Nanobody variants against a DUF1830 protein

The target was a DUF1830 domain-containing protein from Cyanophyceae.

Target sequence: MIRFFPLAASSKVRCTYHNESDRFQIIRVIEEGQWLERTLAAGQRLKFEAYRNSHVDIYIADMAMMVLSDRLSCEGLID

Starting nanobody, numbered sequentially along its chain: EVQLQESGGGLVQAGGSLRLSCAASGSISDALMVGWYRQAPGKQREVVAVILGGGDLYYVDSVKGRFTISRDNAKNTVYLQMNSLKPEDTAVYYCNVLLRGPGFSSEWGKGTLVTVSS

Predicted starting complex, target first:
């Protein structure tokens, strides 16, 4: 039963985030004090690999203003 | 911290072409988003064309096939080639860059006027 120990979290899972809004979004995938950032146009999908316990912050980019819109667990975005 | 300067605007007849340049005072090669917006009199500023951090290009439908965005990272410059110009393209065109960082950083240029006469 050790398959789901934290060390097993070194295996990344395939995730997809879909920008269903009509705005540009900045997607920040947060892993252990580091993050990767990507920009999505309206309707775009981002496919990425992340640990299940990683988080994704969603910012709306509205004319020079970045507003945090949501914080999601990568577990909820698994394909 | 990064300053943007647009150039290349002016008066042009319908059907004509213009090339806008946006020179940045520092590196924009790793920007999250860089591109062109426009504001016509009495209207809200709207996106025209954007280069996303992953390299994907976005164009508003009204300019697809007529406008081309590009950049030269060595010169810290982004361009907008505008062909087949129409009077409805008349606006002040602004360059914007969204930079990485904990709180992000968004910088706008002062704008360059494009007037397309019929």
């Amino acid at each position: 039963m050790i398959r789901f120990f934290p060390l097993a979290a070194s295996s990344k899972v395939r995730c997809t985030y879909h920008n269903e809004s009509d705005r540009f979004q900045i997607i920040r995938v947060i892993e252990e004090g580091q993050w990767l950032e990507r920009t999505l146009a309206a309707g775009q999908r981002l496919k990425f690999e992340a640990y299940r316990n990683s988080h994704v912050d969603i910012y709306i980019a509205d004319m020079a203003m970045m507003v945090l819109s949501d914080r999601l667990s990568c577990e909820g975005l698994i394909d | 911290e990064v300053q943007l300067q647009e150039s290349g605007g002016g008066l042009v007849q319908a059907g004509g072409s213009l090339r806008l340049s946006c020179a940045a005072s520092g590196s924009i090669s790793d920007a999250l988003m860089v591109g062109w917006y426009r504001q016509a009199p009495g209207k809200q500023r709207e996106v025209v064309a954007v280069i996303l951090g992953g390299g994907d290009l976005y164009y508003v439908d009204s300019v697809k096939g007529r406008f081309t965005i590009s950049r030269d990272n060595a010169k810290n410059t982004v361009y907008l080639q505008m062909n087949s110009l129409k009077p409805e393209d008349t606006a002040v065109y602004y360059c914007n860059v969204l930079l990485r960082g904990p709180g992000f950083s968004s910088e706008w240029g002062k704008g360059t006027l494009v007037t397309v006469s019929s």

Nothing was measured at the bench, and all structures and outcomes here are computed predictions.

The first variant combined G101A and F104L in CDR3. The backbone of Gly101 had hydrogen-bonded to target Arg28, while Phe104 lay against target Ile26, Arg28, Tyr59 and Met66. Predicted binding was weaker than for the starting design, which remained the reference. Ala101 made no steady contact, and Leu104 only grazed target Ala64. The loop appeared to have loosened, though either replacement could have been responsible.

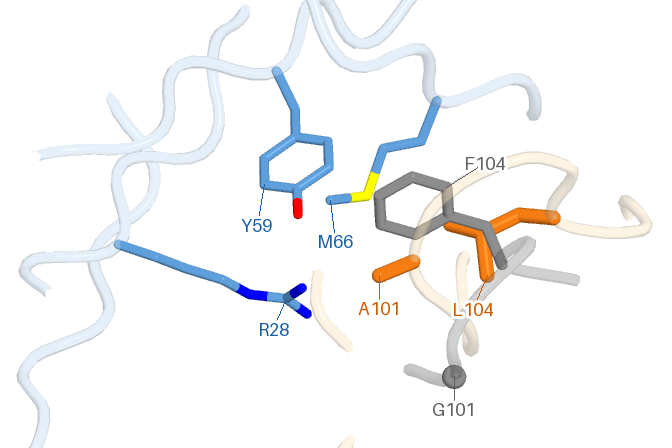
G101A and F104L near target Arg28, Tyr59 and Met66, with the old binder laid onto the new pose, old side chains gray, new ones orange and target residues blue. Dashes in these pictures mark polar contacts in a single prediction; the text counts only contacts that most of the models share.

In CDR2, L52F and D56N replaced a leucine touching target Phe24 and Thr39 and an aspartate hydrogen-bonded to target Gln44. This variant scored below the reference. Phe52 kept only Phe24, Asn56 lost the bond, and binder Leu32 lost its backbone hydrogen bond to Thr39. New contacts with target Ala61 and Ala64 suggested that the binder had shifted.

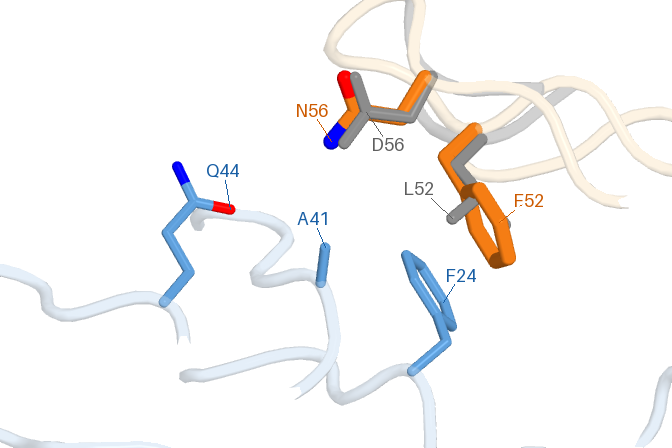
L52F and D56N near target Phe24, Ala41 and Gln44, with the old binder laid onto the new pose.

G53D added a side chain where CDR2 had only brushed target Thr39. Predicted binding became stronger, and this variant became the reference. Asp53 rested against target Arg38 and hydrogen-bonded to the Thr39 backbone. This added hold on the strand probably outweighed the contacts lost elsewhere. Binder Arg100 also ceased to sit near the like-charged Arg38, which may have helped.

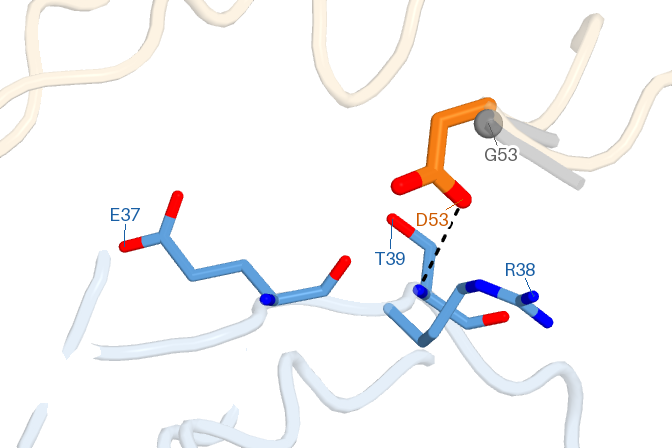
G53D beside target Glu37, Arg38 and Thr39.

Y58G removed the CDR2 ring that lay against target Phe24. The result scored far below the reference. Gly58 had no lasting contact, and binder Leu32 and Met33 lost their interactions with target Thr39. Uncovering Phe24 was a likely cost, and glycine may also have made the binder's strand too flexible.

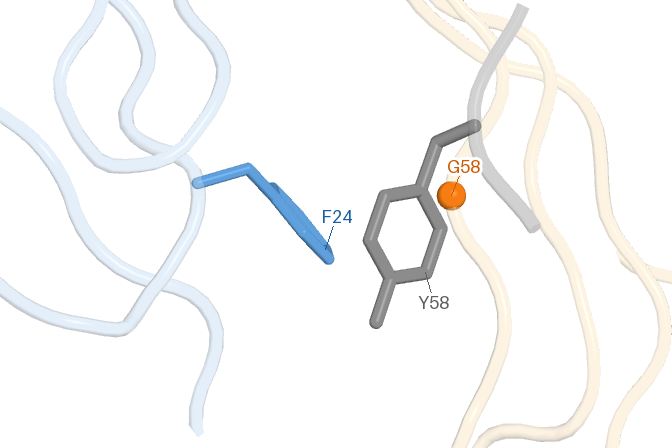
Y58G beside target Phe24.

M33L changed a CDR1 methionine that touched target Phe24 and Thr39. Binding was predicted to be weaker. Leu33 kept Thr39 but lost Phe24, perhaps because the branched side chain spanned the two less easily than flexible methionine.

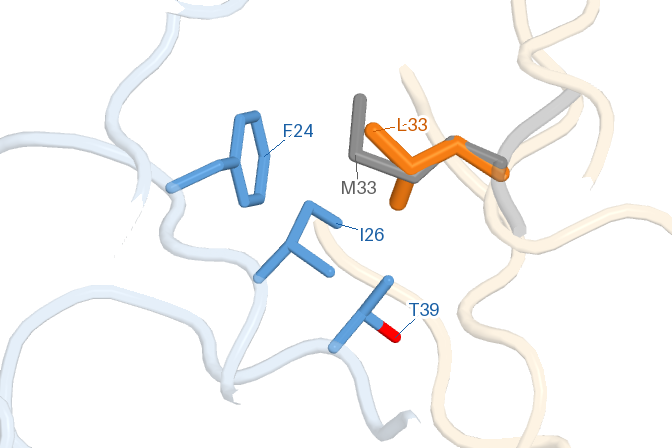
M33L among target Phe24, Ile26 and Thr39.

M33L was then paired with G54A, at a CDR2 glycine with no steady target contact. The pair also scored below the reference. Leu33 only skimmed target Phe24 and Thr39, and Ala54 scarcely reached target Arg38. A new salt bridge from binder Asp53 to Arg38 apparently did not make up for the looser packing.

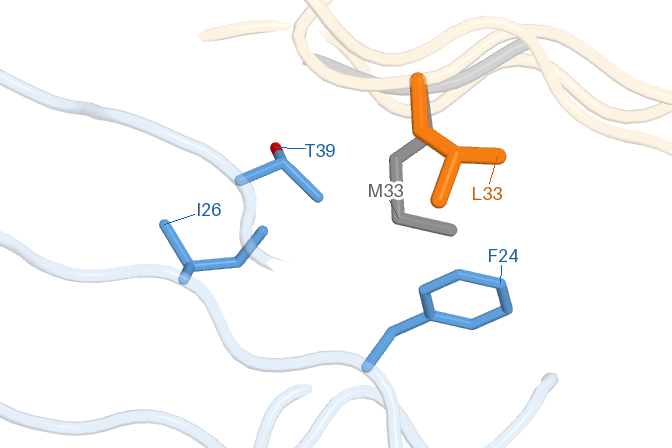
M33L in the paired variant, with target Phe24, Ile26 and Thr39.

V50I and F104W enlarged a CDR2 valine touching target Phe24 and the ring set among target Ile26, Arg28, Tyr59 and Met66. Predicted binding was essentially unchanged, so the reference stayed. Both residues kept those partners, and Trp104 added a hydrogen bond to target Glu37. Losses elsewhere, including the backbone bond from binder Leu32 to target Thr39, may have offset it.

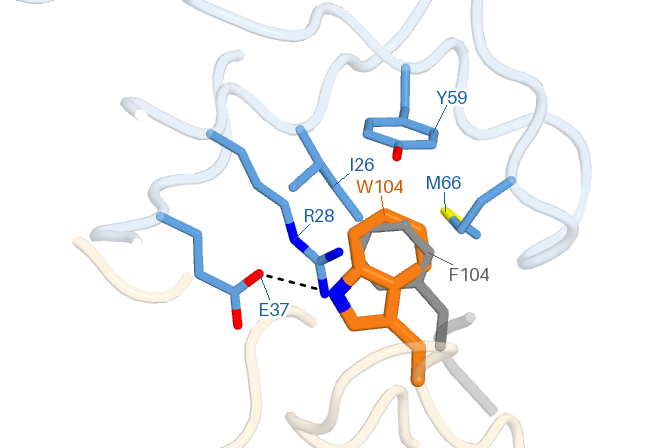
F104W among target Ile26, Arg28, Glu37, Tyr59 and Met66.

V50L altered the same contact with target Phe24, alongside N96H at a CDR3 residue that grazed target Ala64. Together they gave weaker predicted binding. Leu50 still met Phe24, His96 found no steady partner, and binder Leu52 lost contact with target Ala41. These small changes did not clearly explain the result.

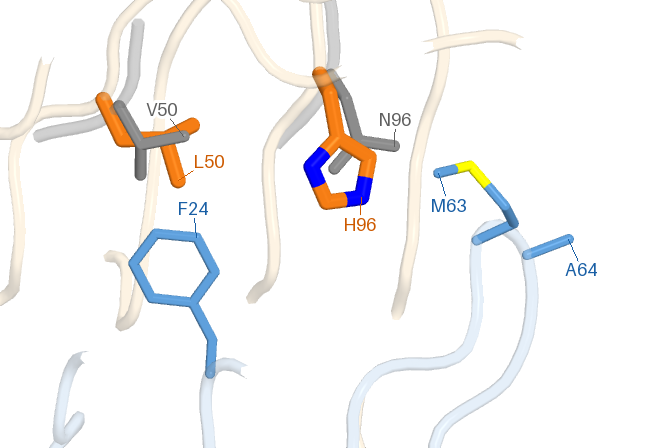
V50L and N96H near target Phe24, Met63 and Ala64.

G101S replaced the glycine whose backbone bonded to target Arg28. It scored below the reference. The bond survived, so the contacts offered no explanation; possibly this turn needed a backbone shape that glycine adopts most easily.

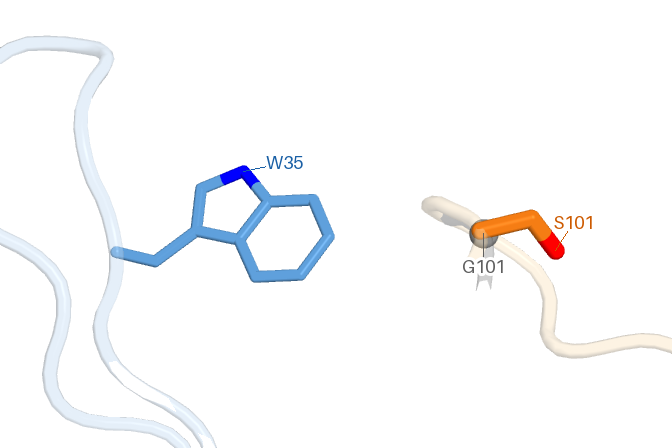
G101S beside target Trp35.

R100D reversed the charge of a CDR3 residue that formed a salt bridge with target Glu37. Predicted binding weakened. Asp100 bridged to target Arg28 instead but sat close to the negative Glu37, and binder Pro102 came off target Trp35. Repulsion and lost packing probably cost more than the new bridge supplied.

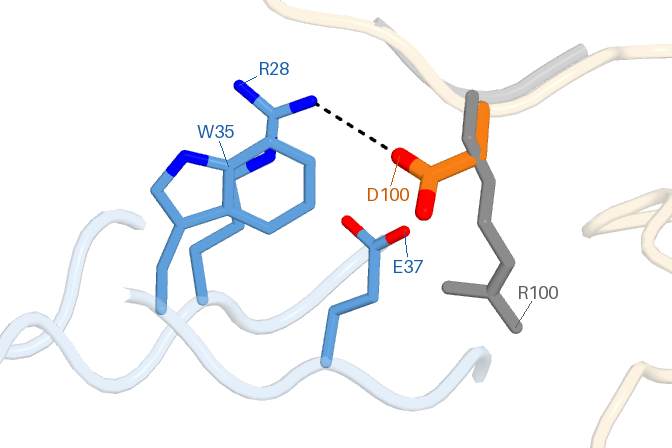
R100D with target Arg28, Trp35 and Glu37.

L32Y changed a CDR1 leucine that touched target Ile26 and made a backbone hydrogen bond to target Thr39. The variant scored below the reference. Tyr32 kept both interactions and added hydrogen bonds to target Arg28 and Glu37, yet binder Leu52, Leu98 and Pro102 lost contacts with target Thr39, Ile26 and Arg28, respectively. The larger ring seemed to fit at its neighbours' expense.

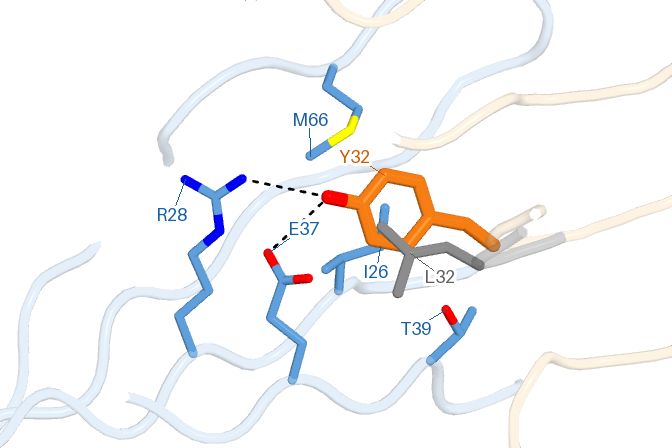
L32Y among target Ile26, Arg28, Glu37, Thr39 and Met66.

L32I exchanged that same leucine, between target Ile26 and Thr39, for its isomer. Predicted binding was far weaker. The binder could not be placed reliably, leaving no contacts to interpret. Branching next to the backbone may have been a poor fit for a site sensitive to shape.

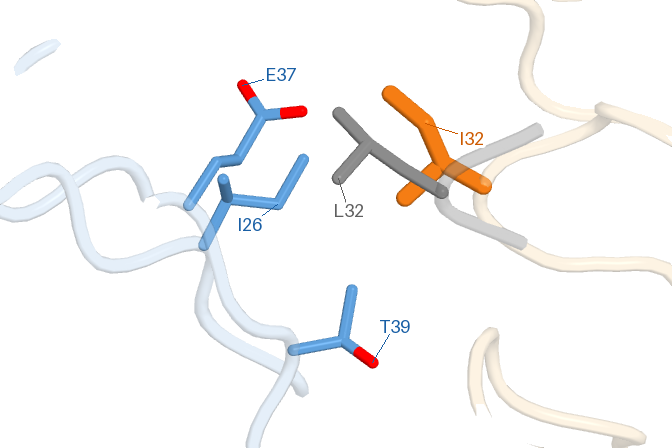
L32I with target Ile26, Glu37 and Thr39.

Y58V and L98I replaced the tyrosine on target Phe24 and a CDR3 leucine on target Ile26 and Met66. This variant scored above the reference, and both replacements were carried forward. Val58 still touched Phe24, suggesting that the position needed a packing side chain but not necessarily a ring. Ile98 kept Met66 and traded Ile26 for target Ala64. Neither replacement was tried alone, so the gain could not be assigned.

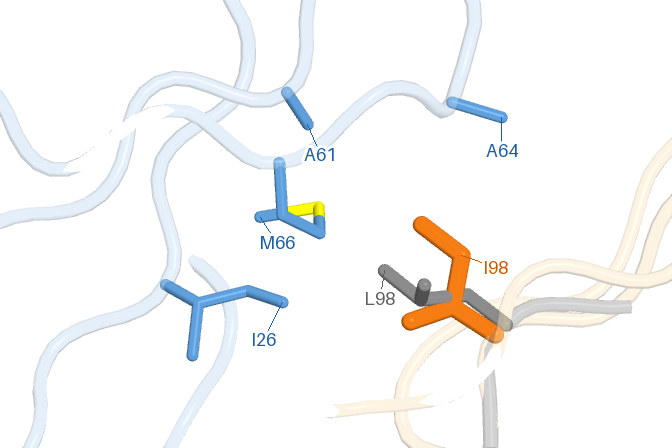
L98I among target Ile26, Ala61, Ala64 and Met66.

D53N and D56N neutralised two CDR2 aspartates, the first engaging target Arg38 and Thr39 and the second target Gln44. The variant scored about level with the reference and was not kept. Asn53 touched Arg38 and bonded to the backbone of target Glu37 and Thr39, while Asn56 held Gln44. Hydrogen bonding therefore seemed more important here than charge.

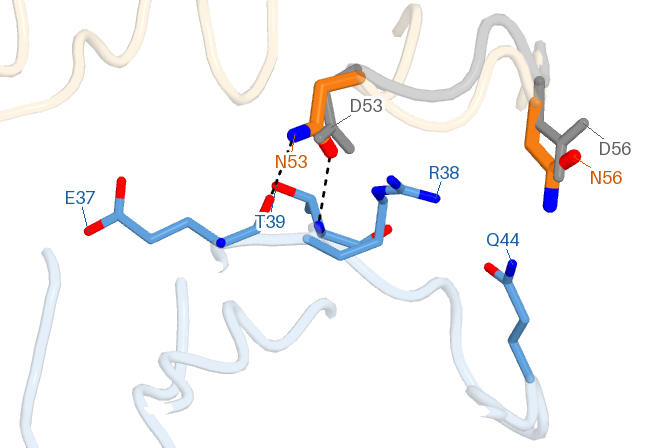
D53N and D56N beside target Glu37, Arg38, Thr39 and Gln44.

Another variant combined M33L with S106N in CDR3. Met33 by now touched only target Phe24, and Ser106 hydrogen-bonded to the backbone of target Ala64. Predicted binding was stronger, making this the reference. Leu33 retained Phe24, while Asn106 bonded to the backbone of target Met63 and lay against Ala64 and Met66. Binder Ile98 also gained target Ile26. Since M33L alone had scored below an earlier reference, asparagine's longer reach was the likelier cause.

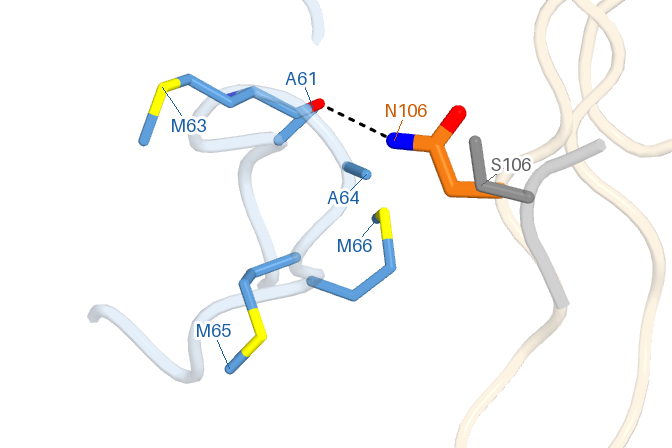
S106N beside target Ala61, Met63, Ala64, Met65 and Met66.

R100E and F104R replaced the arginine paired with target Glu37 and the ring among target Ile26, Arg28, Tyr59 and Met66. The variant scored far below the reference and yielded no trustworthy pose. Glu100 would presumably have faced Glu37, and Arg104 a largely nonpolar patch beside Arg28, so either could have brought repulsion.

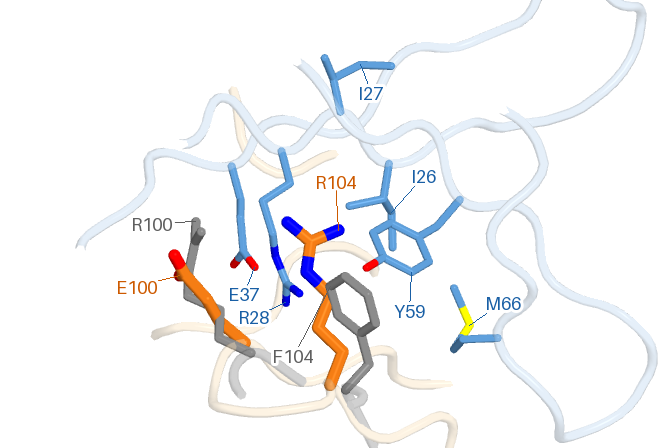
R100E and F104R laid onto the earlier design's pose, with target Ile26, Ile27, Arg28, Glu37, Tyr59 and Met66.

N106S restored serine where asparagine had engaged target Met63, Ala64 and Met66. Predicted binding was much weaker. Ser106 merely brushed Ala64, apparently too short to keep the backbone bond and packing. This single replacement showed that Asn106 mattered greatly to the prediction, at least with Leu33 present.

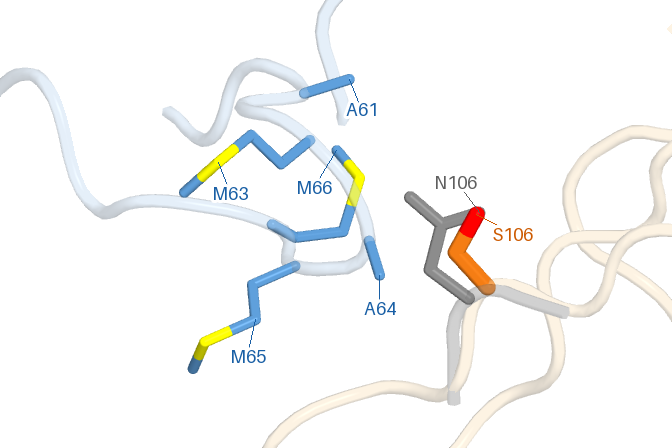
N106S beside target Ala61, Met63, Ala64, Met65 and Met66.

The best design carried M33L, G53D, Y58V, L98I and S106N. It scored far above the start, with a confidently predicted interface.

Final sequence: EVQLQESGGGLVQAGGSLRLSCAASGSISDALLVGWYRQAPGKQREVVAVILDGGDLVYVDSVKGRFTISRDNAKNTVYLQMNSLKPEDTAVYYCNVILRGPGFSNEWGKGTLVTVSS

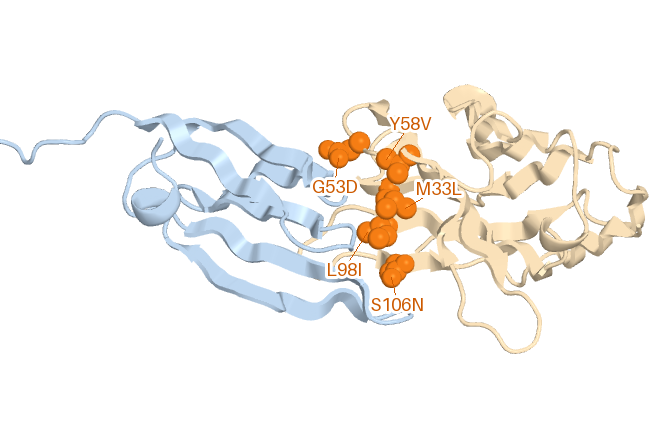
The final complex, with the target pale blue, the binder pale orange and side chains that differ from the start as orange spheres.

Overall, the predictions favored nonpolar cover for target Phe24, supplied by binder Leu33, Val47, Val50, Leu52 and Val58. Around target Ile26 and Met66, they favored leucine at binder position 32, an aliphatic side chain at 98 and an aromatic ring at 104. The preferred polar contacts were hydrogen bonds from binder positions 53 and 56 to target Thr39 and Gln44, a salt bridge from binder Arg100 to target Glu37, and a bond from binder Asn106 to the target's Met63 backbone. Binder Gly101 and Pro102 held target Arg28 through their backbones.

The predictions argued against tyrosine or isoleucine at binder position 32, glycine at 58, a negative charge at 100, a side chain at 101 and a return to serine at 106. Nonaromatic residues at 104 also looked risky, although they were tried only in pairs. Extra hydrogen bonds brought no predicted gain when they came with bulkier rings and the loss of existing contacts.